User: The target is a pentapeptide repeat-containing protein from Oscillatoriales: MAGVAMKIYAIPTLSLLAPLTLVTSAWAQPSSADVEKLIQTKACQRCNLNGADLSGIDLRGVDLTYANLIGADFSRSNLSTANMRGADTTGANFQMADLSRANLSTTNLSTANLLGSNLIEANLDSADLSQANLYGADLRGANLTDADLDEVNLLGANLEGAIGLRR

The starting design is a 68-residue minibinder: MSRRRRRWEELYEKIQRAVDELIDSGDEDEMLRRVMEAFEEAGIEMTEEDIKKIIERFKERVRRERRQ

In silico complex, binder last:
Amino acid sequence: MAGVAMKIYAIPTLSLLAPLTLVTSAWAQPSSADVEKLIQTKACQRCNLNGADLSGIDLRGVDLTYANLIGADFSRSNLSTANMRGADTTGANFQMADLSRANLSTTNLSTANLLGSNLIEANLDSADLSQANLYGADLRGANLTDADLDEVNLLGANLEGAIGLRR
Amino acid sequence: MSRRRRRWEELYEKIQRAVDELIDSGDEDEMLRRVMEAFEEAGIEMTEEDIKKIIERFKERVRRERRQ
């Protein structure tokens, strides 16, 4: 454990004087059993992976449907062909992640960091991308039908062949 | 909100200019240097490998826009 997510190791909130490394909300940290399940089996439906450090790893084709991934770090991870339908990835970090051909339908990606991510042919049908950062992302062929794009940052994104961008 | 949007627009313009000016000469080292500097000025941490990937996406955009 490379001491990465100091804010994620929360001790129960009754500890008023331990806010530094293990602070805040025990409800906000991932289940260690669920992290192990994901890594070992590549399937973790409806899991609690809140705030998990999943950066830089191979998660191709994983099943994360309906998982709690609020604030999880997937930066530089390979999630190509992953099924994340219905997952809550509010505020998650997907910077430079590969999400090509992933199923992100109905996924909550509000405020997520998708800077430079690969979303080629991703299914974003009805996803919540409000306030997400898609700067420089590759969205060629993505399905954005009914996606919520309120305040999304699409500067530099490649939208060639993307569908569902109706005004 | 508009100040944040302006910062992103400035970053975009710097990257696009660097790629547009150097794509024909193939000066990859200067292109990398300019784009890395732009991200550093914006306070965004990027590895050299990340920057190279961003550059390739902007190159694809420039080439596509120039085609008839």

Where does it sit?

Advisor: It lies across a set of target loops. Binder helix 1 covers target L115, Y135 and L155, with F39 from helix 2 also against Y135. The binder loop after helix 2 meets target Q95 and L115, and helix 3 runs from target R76 and M96 past exposed backbone to E160. All structures and outcomes here are computed rather than measured, so real binding may differ.

User: Binder W8, in helix 1, rests against target L115, N133 and Y135. Is W8Q a predicted gain, a loss or neutral?

Advisor: A large predicted loss. The variant cannot be placed reliably, so its contacts are unknown. Glutamine probably cannot cover this largely nonpolar patch as a broad aromatic ring does.

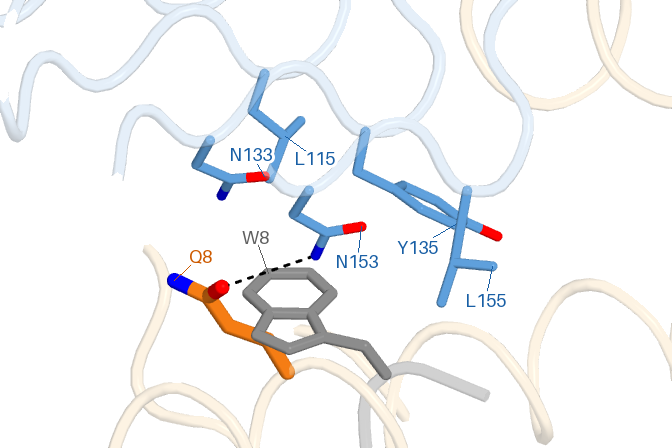
W8Q near target L115, N133 and Y135, with the old side chain gray, the new one orange and target residues blue. In every panel, a dashed line is a polar contact in that particular model; some don't hold up in repeat predictions, and the text doesn't count them.

User: Binder loop residue I44 only grazes target L115. Imagine changing nothing but I44A. How would affinity compare?

Advisor: Predicted affinity is lower, with no dependable binding arrangement. So faint a contact hardly explains this, though isoleucine may help support the binder's own loop.

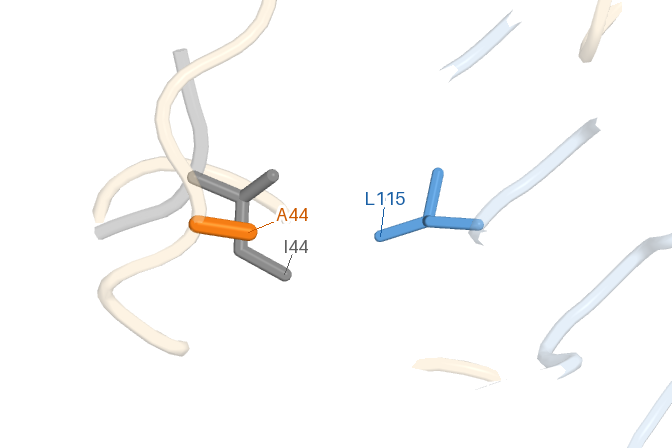
I44A beside target L115.

User: Binder R61, in helix 3, hydrogen-bonds to the backbone of target A157. Does R61N cost us anything?

Advisor: No, predicted binding improves greatly, and this becomes the current lead. N61 bonds to the backbone of target G156 instead, and binder F58 gains contact with target Y135. The shorter side chain may let helix 3 settle closer.

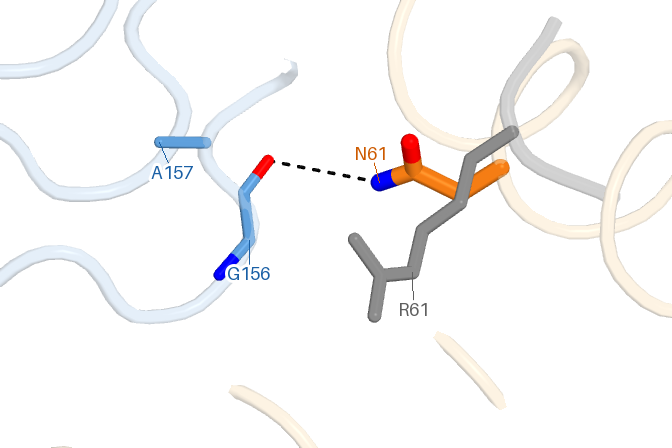
R61N with target G156 and A157.

User: In that lead, binder D50 on helix 3 touches target R76 and M96. Tighter or looser after D50M?

Advisor: Much looser in the prediction, which finds no convincing placement. Aspartate's negative charge probably suits the nearby positive R76, an attraction methionine cannot offer.

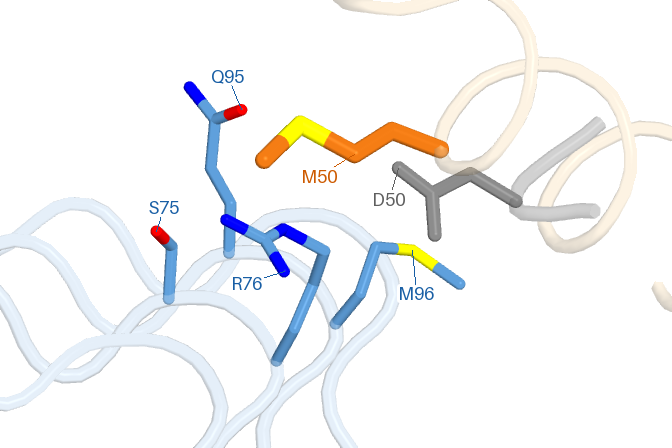
D50M near target R76, Q95 and M96.

User: Binder R57, also on helix 3, lies against target G116 and hydrogen-bonds to the backbones of G116, S117 and G136. Is R57M an upgrade?

Advisor: No, a steep predicted downgrade. M57 touches target D138 and N158 but makes none of those bonds, and binder R64 loses its packing against target E160. Arginine's several hydrogen-bond donors seem suited to tying into neighboring loops at once.

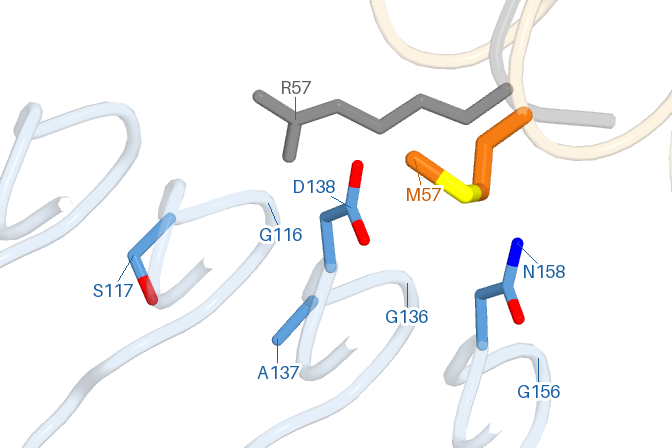
R57M among target G116, S117, G136, D138 and N158.

User: Binder R5 touches target L155, binder D50 meets target R76 and M96, and binder R64 forms a salt bridge with target E160. Would dropping R5V+D50V+R64N mean missing a better binder?

Advisor: No, predicted binding declines sharply, and the arrangement is uncertain. Removing charges opposite R76 and E160 could be responsible, but this trial cannot separate the substitutions.

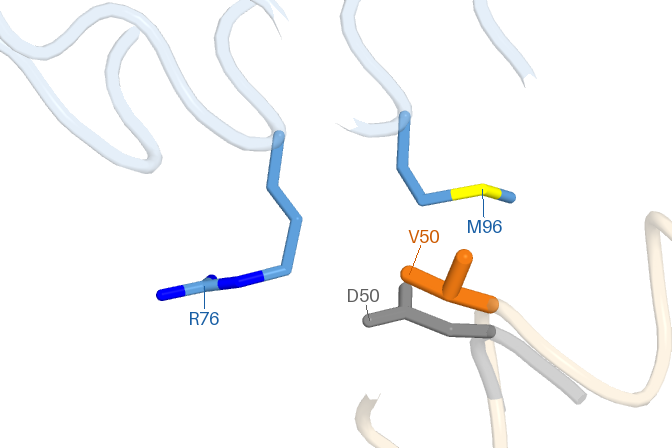
D50V near target R76 and M96, with the variant overlaid on the earlier design's pose.

User: Binder R5 contacts target L155, while binder R7 in helix 1 and E49 in helix 3 have no steady target partner. How would you label R5M+R7M+E49D: gain, loss or neutral?

Advisor: A predicted gain, and all three join R61N in the current lead. M5 still touches L155, while M7 and D49 stay off the interface. Binder R57 gains contact with target D138, but binder R64 loses its packing and salt bridge with target E160. Methionine may suit the nonpolar leucine, though no single substitution can take the credit.

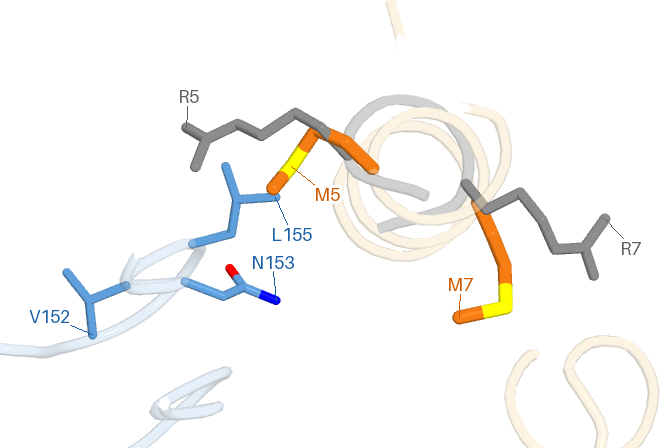
R5M and R7M, shown with target V152, N153 and L155.

User: Binder W8 still covers target L115, N133 and Y135. If only W8Y distinguishes a variant from the current lead, how does its affinity compare?

Advisor: Predicted affinity is comparable, and W8 stays. Y8 touches N133 and Y135 and hydrogen-bonds to N133, while losing L115. Binder M46 also picks up target M96. Set beside W8Q, this suggests that a large ring matters more than which ring it is.

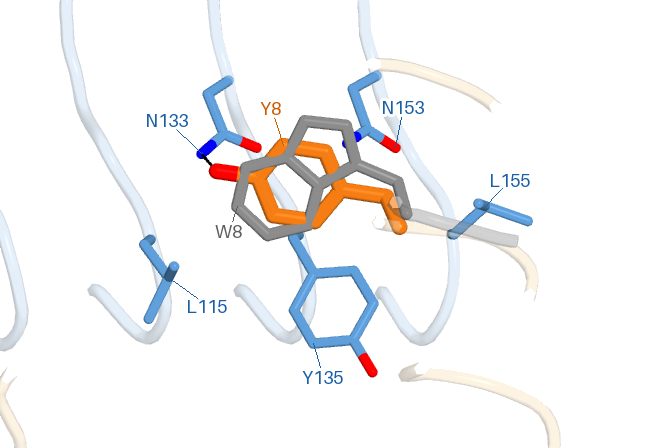
W8Y with target L115, N133 and Y135.

User: Binder F58, on helix 3, leans on target Y135. Is there a cost to F58M?

Advisor: Yes, predicted binding weakens. M58 still reaches Y135, but binder I15 loses that contact and binder R57 loses target D138. A rigid ring may fit against the tyrosine better than a flexible chain.

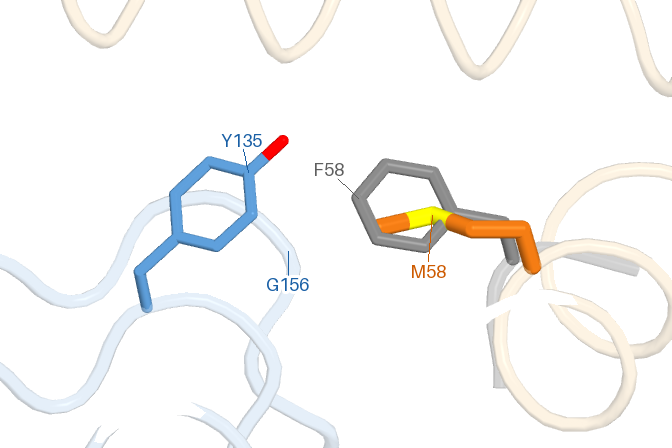
F58M beside target Y135 and G156.

User: Binder M5 touches target L155, binder W8 covers target L115, N133 and Y135, and binder N61 now just brushes target G156 and A157. Tighter or looser with M5R+W8Q+N61E?

Advisor: Far looser, as predicted without any trustworthy placement. W8Q is damaging alone in the starting design and may be enough to explain this, leaving the effects of the other two unresolved.

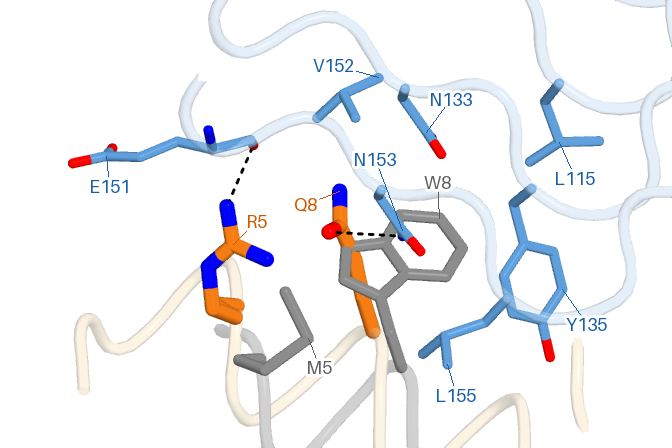
W8Q and M5R near target L115, N133, Y135 and L155.

User: Binder Y12, in helix 1, nestles against target Y135, L155 and G156, and its backbone hydrogen-bonds to Y135. Would Y12A be an upgrade?

Advisor: No, a major downgrade in predicted binding, with no reliable contacts to inspect. Alanine keeps the backbone but is probably too small to fill the space between those residues.

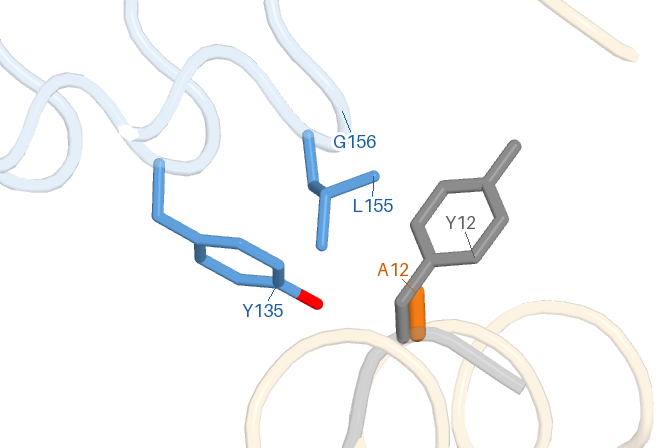
Y12A with target Y135, L155 and G156.

User: Y12I replaces the same tyrosine against target Y135, L155 and G156. I'm tempted to skip it. Would I miss a better binder?

Advisor: No, expected binding falls steeply, again without a settled arrangement. Being nonpolar and larger than alanine appears insufficient. Isoleucine branches right beside the backbone, which may suit the helix or this space poorly.

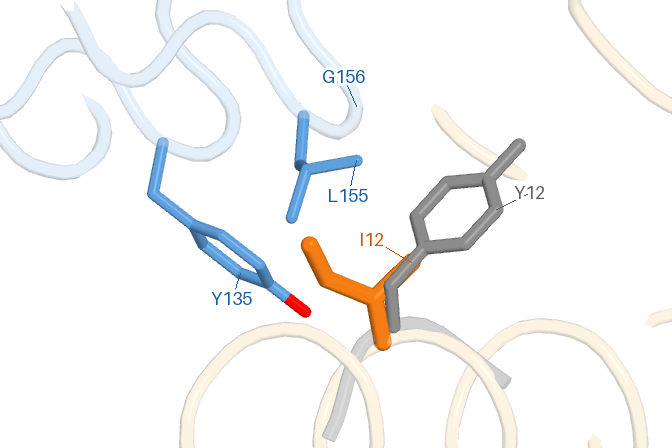
Y12I near target Y135, L155 and G156, with the variant overlaid on the earlier design's pose.

User: Binder I54, on helix 3, touches target M96. Gain, loss or neutral for I54M?

Advisor: A predicted gain, carried into the current lead. M54 keeps M96 and also reaches target G116, Y135 and G136, although binder I15 loses target Y135 and binder R57 loses target D138. The longer, unbranched chain probably fills space between the loops that isoleucine cannot reach.

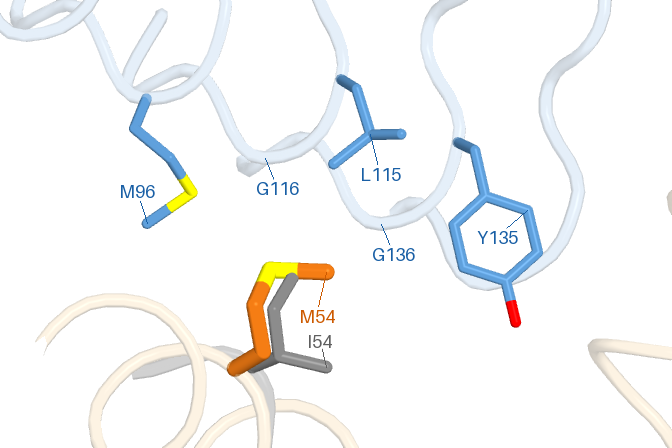
I54M among target M96, G116, Y135 and G136.

User: Binder M5 lies on target L155. Picture the current lead with only M5E changed. What happens to affinity?

Advisor: It is predicted to stay roughly unchanged, and M5 is kept. E5 has no lasting target contact, binder W8 loses a contact with target N153, and binder E9 loses target L155. These peripheral contacts seem to contribute little.

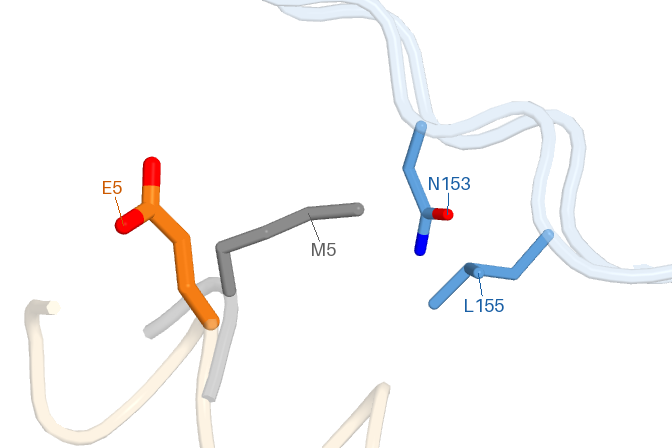
M5E near target N153 and L155.

User: Binder I44 skims target L115, binder N61 bonds to the backbone of target G156, and binder R64 again has its salt bridge to target E160. Does I44H+N61Q+R64K cost anything?

Advisor: Yes, modelled binding drops. H44 makes no steady contact and K64 scarcely reaches E160, while Q61 keeps the bond and rests against G156. New contacts, from binder R4 to the backbone of target E151 and binder M54 to target L115, do not compensate. Losing the isoleucine or the salt bridge may matter, but neither is isolated here.

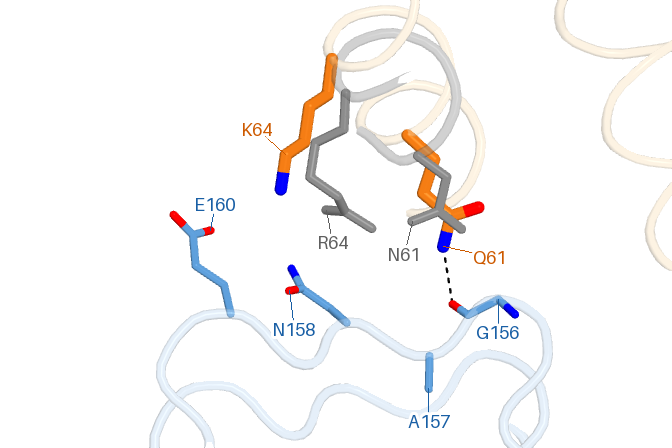
N61Q and R64K with target G156, A157, N158 and E160.

User: Binder Y12 retains its contacts with target Y135, L155 and G156. Tighter or looser after Y12L?

Advisor: Neither, really, in the prediction, so Y12 stays. L12 preserves those contacts and the backbone hydrogen bond, though binder W8 loses target N153. The ring and hydroxyl therefore look dispensable. Leucine is bulkier than alanine and branches farther out than isoleucine, which suggests that both size and shape matter.

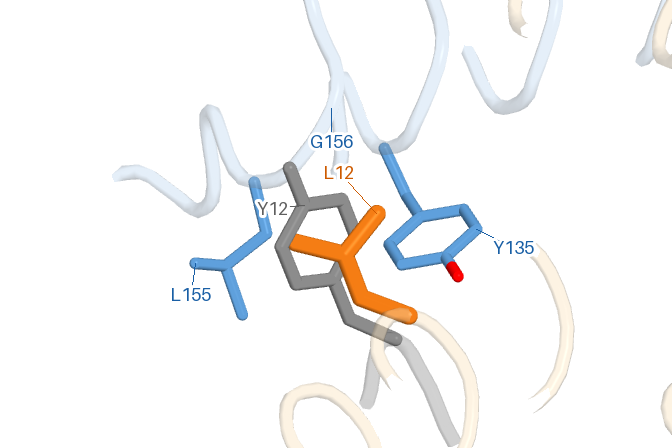
Y12L against target Y135, L155 and G156.

User: In binder helix 1, R4 has no steady partner and E9 touches target L155, while binder loop residue M46 sits on target L115. Is R4K+E9N+M46R an upgrade?

Advisor: No, a large predicted downgrade, and the binder's position is unresolved. Putting a charge against nonpolar L115 is a plausible cause, but the other substitutions could contribute.

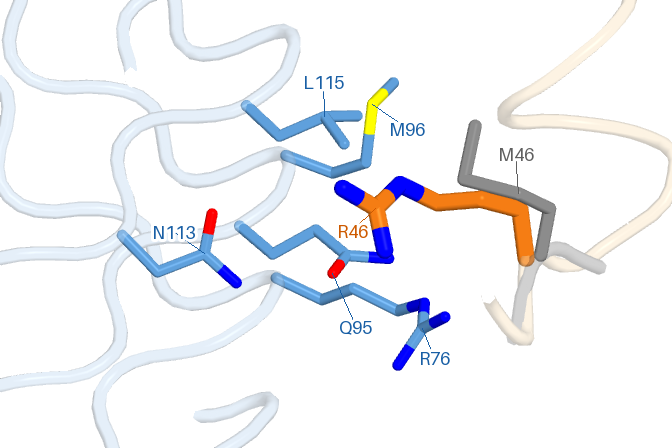
M46R near target R76, Q95, M96 and L115, with the variant overlaid on the earlier design's pose.

User: Which design comes out best overall?

Advisor: The one carrying R5M+R7M+E49D+I54M+R61N, which has a confidently modelled interface and is predicted to bind far better than the start.

Its sequence is: MSRRMRMWEELYEKIQRAVDELIDSGDEDEMLRRVMEAFEEAGIEMTEDDIKKMIERFKENVRRERRQ

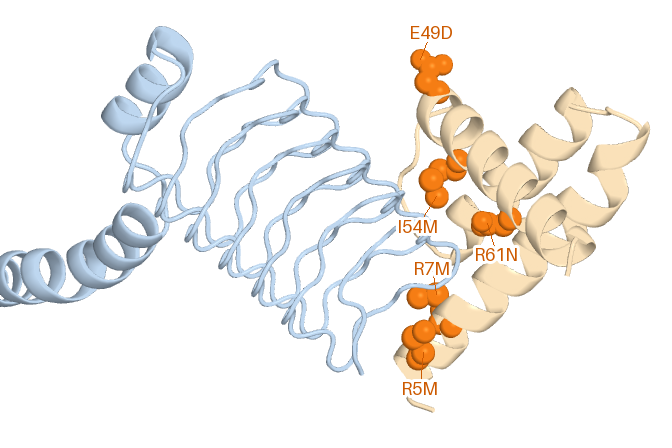
The whole final complex, with the target pale blue, the binder pale orange and side chains that differ from the start as orange spheres.

User: What does this target want from a binder?

Advisor: The predictions favor well-fitted nonpolar side chains around target Y135. On the binder, that means tryptophan or tyrosine at 8, tyrosine or leucine at 12, phenylalanine over methionine at 58, and methionine at 54 to span from target M96 to Y135. Along helix 3, they favor aspartate at 50 near target R76, with arginine at 57 and the short asparagine at 61 hydrogen-bonding to the target's loop backbone.

They argue against glutamine at binder position 8, alanine or isoleucine at 12, alanine at 44, and methionine at 50 or 57. Keeping binder M46 and R64 looks prudent, though that rests only on combined substitutions. Binder position 5 is more forgiving, with methionine and glutamate predicted to serve about equally well.